# Side-chain replacements in an antibody Fv modelled against the RecR Toprim domain

A surface that mixes carboxylates with exposed hydrocarbon poses a double problem: a binder must cover the nonpolar groups while compensating the charged ones for the water they lose. Such a site, largely helical, lies on the Toprim domain of recombination protein RecR from Pelodictyon phaeoclathratiforme. All structures and binding effects described here are model predictions, and experiments might show otherwise.

Target sequence: SVICVVESPVDMLAFEKTGHYKGLYHVLHGVISPLDGIGPDDIKVRELLLRFTMPQSPAVREVVLALNPTIEGETTALYLSKLLKPLGIHVTKIARGIP

Starting Fv: VH: QVQLVQSGAEVKKPGASVKVSCKASGYTDDLSLINWMRQAPGQGLEWMGWISVQDRGIKYADKFQGRVTFTLDTSISTAYMELSRLRSDDTAVYYCARADYFERYFEYWGQGTLVTVSS VL: DVVMTQSPLSLPVTLGQPASISCRSSQSLVSINGPSKLHWYLQKPGQSPQLLIYKASNRASGVPDRFSGSGSGTDFTLKISRVEAEDVGVYYCMQDKYGRTTFGQGTKLEIK

Modelled complex:
Amino acid sequence: SVICVVESPVDMLAFEKTGHYKGLYHVLHGVISPLDGIGPDDIKVRELLLRFTMPQSPAVREVVLALNPTIEGETTALYLSKLLKPLGIHVTKIARGIP
Amino acid sequence: QVQLVQSGAEVKKPGASVKVSCKASGYTDDLSLINWMRQAPGQGLEWMGWISVQDRGIKYADKFQGRVTFTLDTSISTAYMELSRLRSDDTAVYYCARADYFERYFEYWGQGTLVTVSS
Amino acid sequence: DVVMTQSPLSLPVTLGQPASISCRSSQSLVSINGPSKLHWYLQKPGQSPQLLIYKASNRASGVPDRFSGSGSGTDFTLKISRVEAEDVGVYYCMQDKYGRTTFGQGTKLEIK
């Protein structure tokens, strides 16, 4: 199955309102921001990783990164890609700035 | 292995500017924050700010806002710090240091550049 | 601004004896996932600073195991179990939690 990763609960609700996605969500509750001093230890990355080690069926092998199209969102997506791809997880990024 | 090599010592008069370079070699550093610190003789370390290699974002420490400028020339892997309107109390050793974009501690430091401001 | 306060500022130690340096921050340095954004550096005479400990308790590459860091939140300690001549220099704590970096005043370790 697939997990859609979003920055905040508001983003999850906006994505849910499209009606096109029926999979699981993970809310990071933030983004990596050097300007604000927010690193990976300040957002819900560990909790995301735990979802791949749970003995659940079916196994989650794909993550969709639905972060905002900002410098911080892109930086966070890069970090997550570097973290997840070596674990054999397929990572896809989507643009969220569709008007 | 990352190495940071800074430009040589400088002697300046009050009111002048100084531009210190910091050249990185070794691993590519797209995901780097180049930090600048200084240390006056016999004193502790003082953070001046950083510049992001990836997106050119900049943070200046409040004390230096308006007098310091950070720039990059990525074609030669070099960061620059320029400090203007120099005063005698700007005499210090200036350091560059690299932090990873994701982890903010300074693992690699330049050798330091002594800037002396005297009449 | 976050203020970092070290004690003592001067630390004479007999070779082979333990040493302990305290660092206190004016605000909590704990990240959401638990690690504290507190780091320790050593500046040996005539040299650039070098990283010793990151995130309160992790030794940097090449740092001897006689160095250890502890603490969380606002109170942190660097310990050297047995001081050697090469440990002489100034020790700084540093925080990077709030988008700004602040150093402690430094602790000068000398052999008496």
């Amino acid at each position: 199955s697939v997990i859609c990763v979003v920055e905040s609960p508001v983003d999850m609700l906006a994505f849910e309102k499209t009606g096109h996605y029926k999979g699981l969500y993970h809310v990071l509750h933030g983004v990596i921001s050097p300007l604000d001093g927010i690193g990976p230890d300040d957002i819900k990355v560990r909790e995301l990783l735990l979802r791949f080690t749970m003995p659940q069926s079916p196994a989650v092998r794909e993550v969709v990164l639905a972060l905002n199209p900002t410098i911080e969102g892109e930086t966070t997506a890069l970090y997550l890609s570097k973290l997840l791809k070596p674990l054999g997880i397929h990572v896809t990024k989507i643009a969220r700035g569709i008007p | 292995q990352v190495q940071l090599v800074q430009s040589g010592a400088e002697v300046k008069k009050p009111g002048a500017s100084v531009k210190v370079s910091c050249k990185a070699s070794g691993y590519t550093d797209d995901l780097s924050l180049i930090n600048w610190m200084r240390q006056a003789p016999g004193q502790g370390l003082e953070w001046m700010g950083w510049i992001s290699v990836q997106d050119r974002g900049i943070k200046y420490a409040d004390k230096f806002q308006g007098r310091v400028t950070f720039t990059l020339d990525t074609s030669i892997s070099t960061a620059y710090m320029e400090l203007s309107r120099l005063r005698s109390d700007d005499t210090a050793v200036y350091y560059c240091a690299r932090a990873d974009y994701f982890e903010r501690y300074f693992e690699y430091w330049g050798q330091g550049t002594l800037v002396t401001v005297s009449s | 601004d976050v203020v970092m306060t070290q004690s003592p500022l001067s630390l004479p130690v007999t070779l082979g004896q333990p040493a302990s340096i305290s660092c206190r921050s004016s605000q909590s340095l704990v990240s959401i996932n638990g690690p504290s954004k507190l780091h320790w550096y050593l500046q040996k005479p005539g040299q650039s600073p070098q990283l010793l400990i990151y995130k309160a308790s992790n030794r940097a590459s090449g740092v001897p195991d006689r160095f250890s860091g502890s603490g969380s939140g606002t109170d942190f300690t660097l310990k050297i179990s047995r001081v050697e001549a090469e440990d002489v220099g100034v020790y700084y704590c540093m925080q990077d939690k709030y988008g700004r970096t602040t150093f402690g005043q430094g602790t000068k370790l000398e052999i008496k």

The prefixes H: and L: mark the binder's heavy and light chains, and target residues have no prefix. Numbering is sequential along each chain. Each round tests a replacement against the reference, the best design so far.

## Round 1: L:S31Q

L:S31, in CDR-L1, rests against D41 and hydrogen-bonds to its backbone. With glutamine here, predicted affinity falls. The variant cannot be placed reliably on the target, but a longer side chain plausibly overshoots so close a partner.

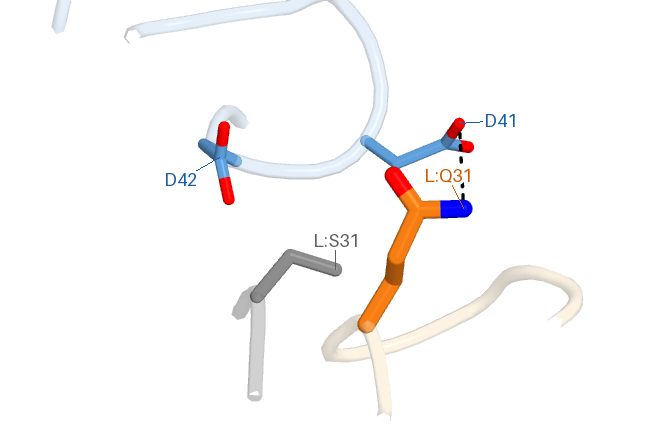
L:S31Q near D41 and D42, with the old side chain gray, the new one orange and target residues blue. Throughout, dashed lines are the polar contacts of just the one model drawn; some don't hold up in repeat predictions, and the text doesn't count them.

## Round 2: L:N33E

In the same loop, L:N33 touches D41 and hydrogen-bonds to the backbone of P40, D41 and I43. Glutamate is expected to hurt. No dependable pose emerges, though glutamate lacks the amide's hydrogen-bond donor and would bring negative charge toward D41.

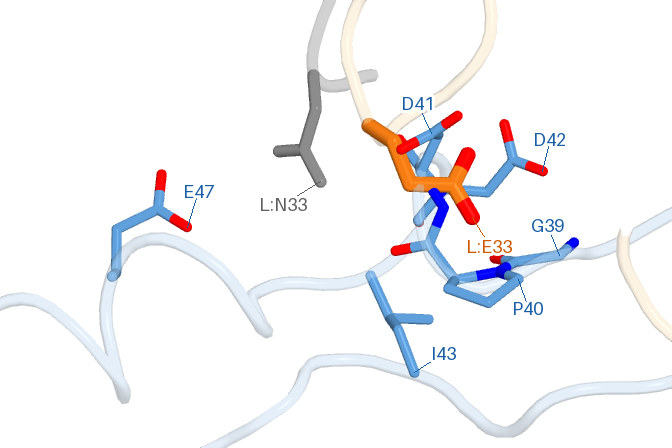
L:N33E laid onto the reference pose, beside G39 through I43 and E47.

## Round 3: L:K55S

L:K55, in CDR-L2, forms a salt bridge with D41. The serine variant underperforms in silico. Its binding geometry is uncertain, but a short, neutral side chain cannot preserve that charge pairing.

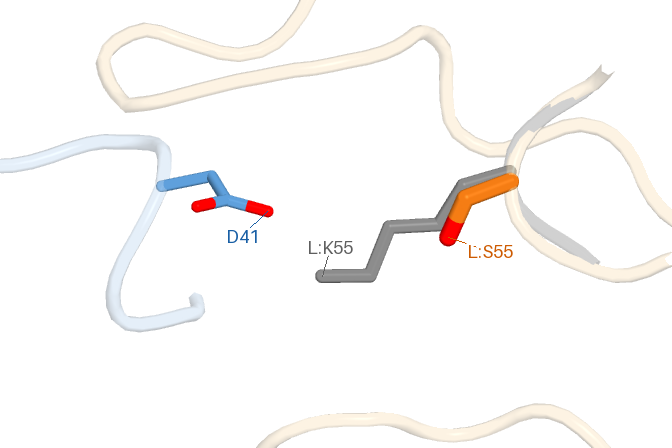
L:K55S laid onto the reference pose, beside D41.

## Round 4: L:P35V

L:P35, in CDR-L1, lies against D41. Valine raises predicted affinity, and this variant becomes the reference.

Valine keeps the contact while its neighbours rearrange. L:S31 now hydrogen-bonds to D42 and L:N33 to the D41 side chain, and L:I32 reaches I43. In exchange, L:S31 and L:N33 lose bonds to the D41 backbone, and L:N33 loses its bond to P40. Removing proline's ring may let the loop settle more favorably.

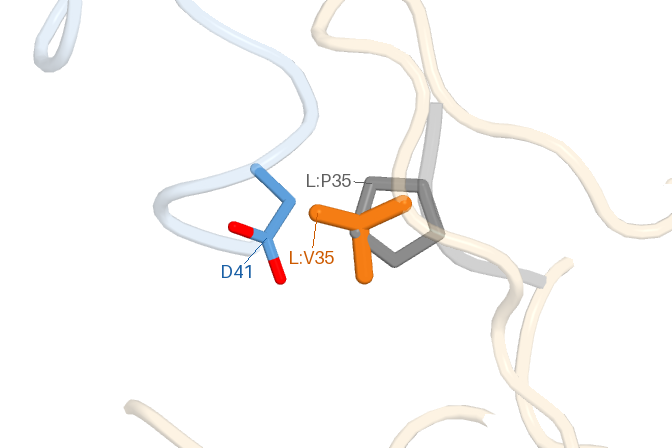
L:P35V beside D41.

## Round 5: L:S31K

L:S31 now touches D41 and hydrogen-bonds to D42. With lysine, predicted affinity is far lower. No reliable pose is available to explain this, but the glutamine and lysine results together suggest that small size matters more here than complementary charge.

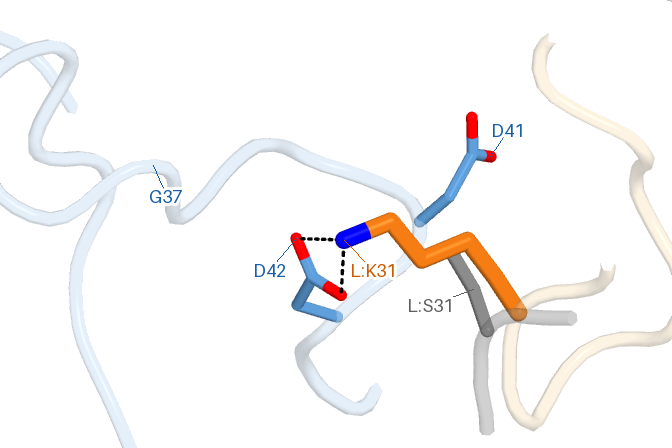
L:S31K with G37, D41 and D42.

## Round 6: H:D55N

H:D55, in CDR-H2, only grazes I71. The asparagine variant is expected to be a weaker binder. It grazes I71 too, so the contacts do not explain the difference.

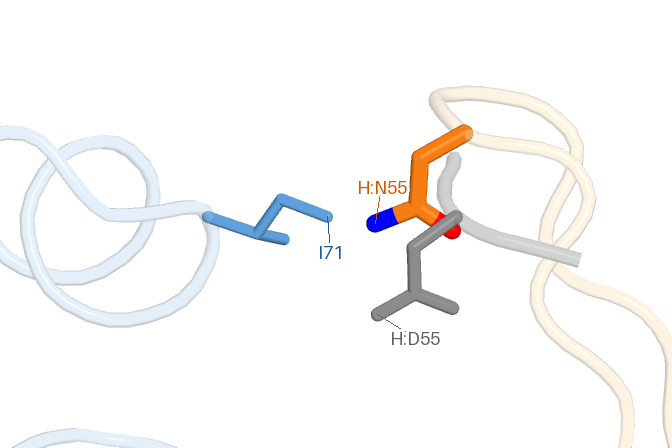
H:D55N beside I71.

## Round 7: L:N33W

L:N33 sits against D41 and hydrogen-bonds to it. Predicted affinity falls sharply with tryptophan. The complex has no well-defined arrangement, perhaps because the bulky indole cannot fit where a compact amide does.

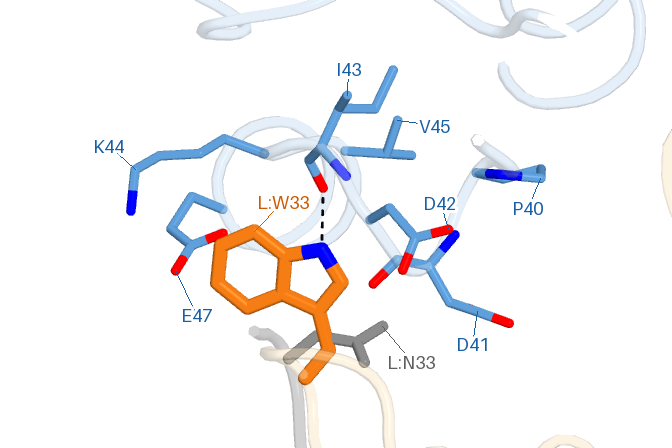
L:N33W with P40 through V45 and E47.

## Round 8: L:N33E

Glutamate again replaces L:N33, this time with L:V35 present and the asparagine bonded to the D41 side chain. The variant underperforms in silico by a wide margin. Its placement is again uncertain, and repulsion from D41 is a likely cause of the loss.

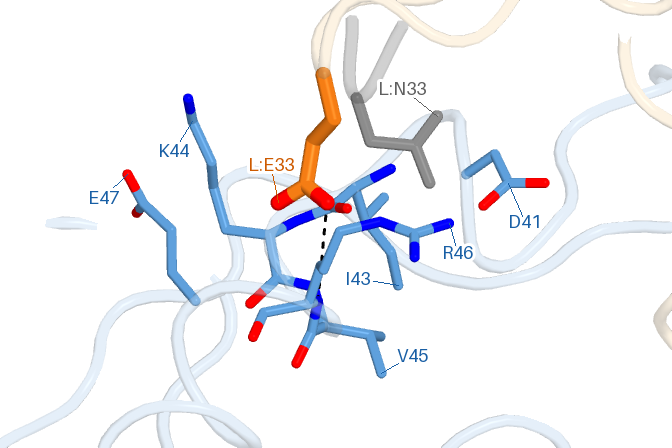
L:N33E with D41 and I43 through E47.

## Round 9: L:K97Y

L:K97, in CDR-L3, makes only glancing contact with G37 and D42. Tyrosine lowers predicted affinity. There is no trustworthy pose to inspect, but lysine's charge may attract the acidic patch even without close contact.

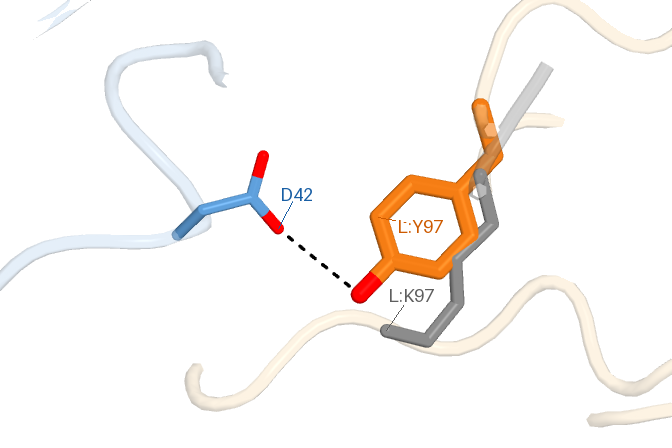
L:K97Y beside D42.

## Round 10: H:F102P

H:F102, in CDR-H3, nestles among I32, P40, T75 and Y79. Proline is expected to hurt severely. The variant's position is unresolved, but proline removes the aromatic surface and could also distort the loop.

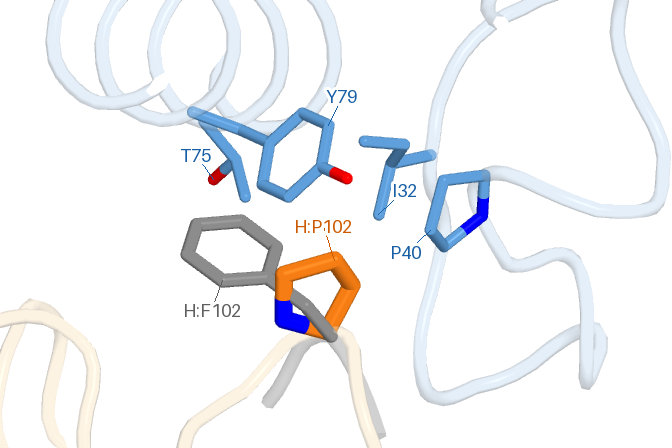
H:F102P among I32, P40, T75 and Y79.

## Round 11: H:G57R

H:G57, in CDR-H2, has no consistent contact with the target. The arginine variant outperforms the reference in silico, and the replacement is carried forward with L:P35V.

Arginine lies along L35 and I71 and forms a salt bridge with E72. Its structure appears to suit this mixed patch, with methylene groups to cover hydrocarbon and a positive tip to meet the carboxylate.

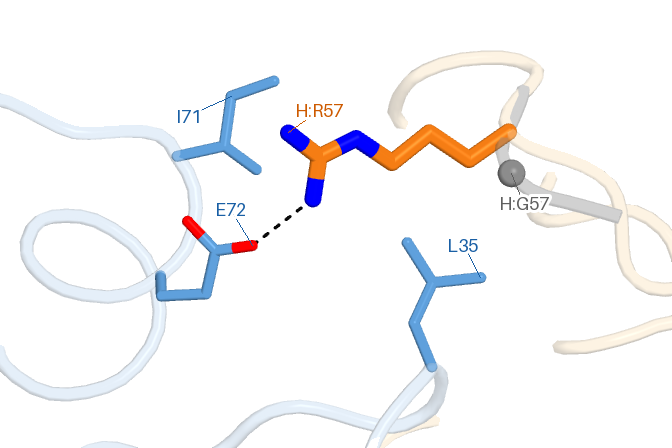
H:G57R with L35, I71 and E72.

## Round 12: L:G99A

L:G99, in CDR-L3, brushes P34, L35, D36 and G37. Alanine is expected to help, and it joins the reference.

Alanine rests against D36, while elsewhere L:K37 gains a salt bridge with D41. The added methyl may fill a small gap or steady a loop that glycine leaves flexible.

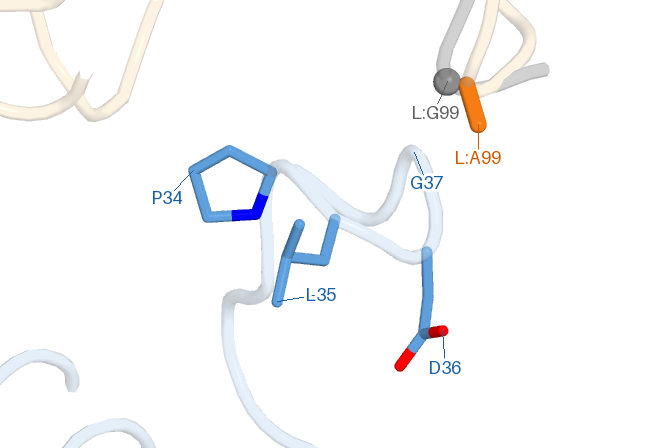
L:G99A beside P34, L35, D36 and G37.

## Round 13: H:R57H

H:R57 covers L35 and I71 and pairs with E72. The histidine variant is expected to be a much weaker binder. Histidine retains only the L35 contact, and L:A99 no longer rests on D36. Shorter and mostly neutral, it probably lacks both the reach and the charge for this position.

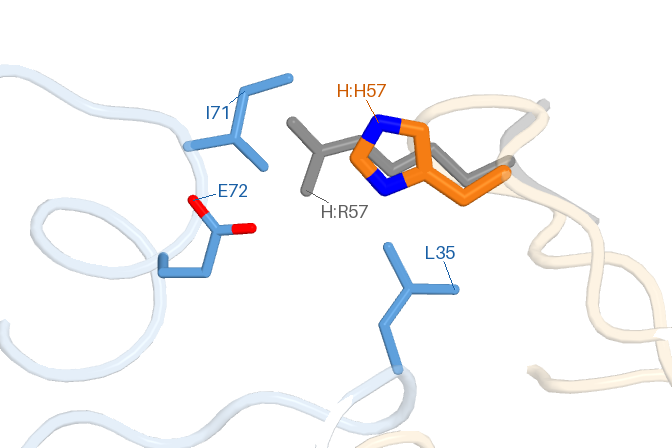
H:R57H with L35, I71 and E72.

## Round 14: H:F102N

H:F102 still contacts I32, P40, T75 and Y79. With asparagine, predicted affinity is lower. The new residue touches P40 and Y79 but loses I32 and T75. As with proline, the result suggests that this largely nonpolar patch prefers a larger hydrophobic group.

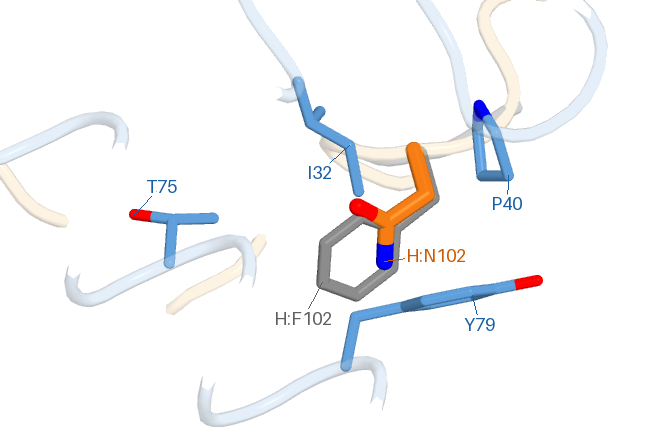
H:F102N among I32, P40, T75 and Y79.

## Round 15: L:N33R

In the current reference, L:N33 hydrogen-bonds to D41 and touches both D41 and R46. Arginine makes predicted affinity fall steeply.

It stays against both residues, bonds to the I43 backbone and forms a salt bridge with E47, but brings its positive charge close to R46. L:S31 trades its D42 bond for one to the D41 backbone, and L:K37 settles against D41. L:I32 loses its backbone bond with D41 and its contact with I43. Repulsion and loop disruption probably outweigh the new interactions.

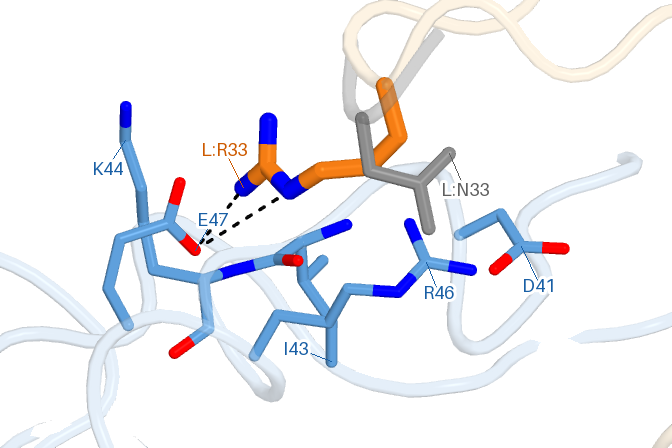
L:N33R with D41, I43, K44, R46 and E47.

## L:P35V, H:G57R and L:G99A together

The best design overall carries these three replacements. Its predicted affinity is far higher than that of the starting Fv, and its interface is modelled with moderate confidence.

Final Fv: VH: QVQLVQSGAEVKKPGASVKVSCKASGYTDDLSLINWMRQAPGQGLEWMGWISVQDRRIKYADKFQGRVTFTLDTSISTAYMELSRLRSDDTAVYYCARADYFERYFEYWGQGTLVTVSS VL: DVVMTQSPLSLPVTLGQPASISCRSSQSLVSINGVSKLHWYLQKPGQSPQLLIYKASNRASGVPDRFSGSGSGTDFTLKISRVEAEDVGVYYCMQDKYARTTFGQGTKLEIK

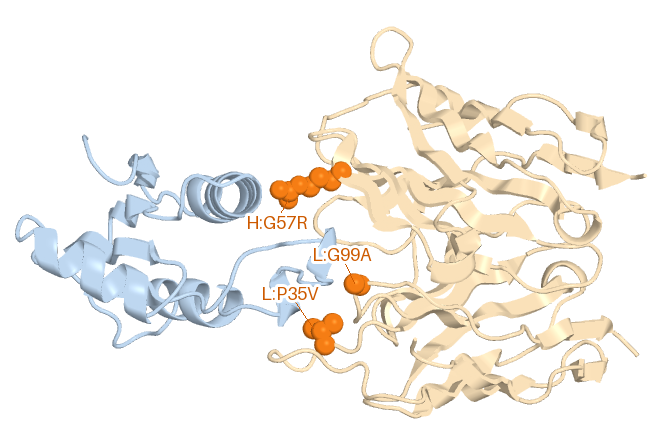
The whole final complex, with the target pale blue, the binder pale orange and the side chains from L:P35V, H:G57R and L:G99A as orange spheres.

On the nonpolar part of the site, the predictions favor broad hydrophobic coverage by the heavy chain. Phenylalanine suits H:102, against I32, P40, T75 and Y79, and arginine suits H:57, where it spans L35 and I71 to reach E72. H:W50 and H:Y101 also cover the region around P34, although no replacement tests them.

Around D41 and D42, the predictions favor compact hydrogen-bonding residues at L:31 and L:33, supported by lysines at L:55 and L:97. They also prefer valine to proline at L:35, alanine to glycine at L:99 and, for unclear reasons, aspartate to asparagine at H:55.

They argue against shrinking H:F102 or H:R57, removing those lysines, lengthening L:S31, or putting bulk or either charge at L:33. Positive charge is expected to help on this acidic surface only where the side chain has room to fit and can avoid the target's own basic residues.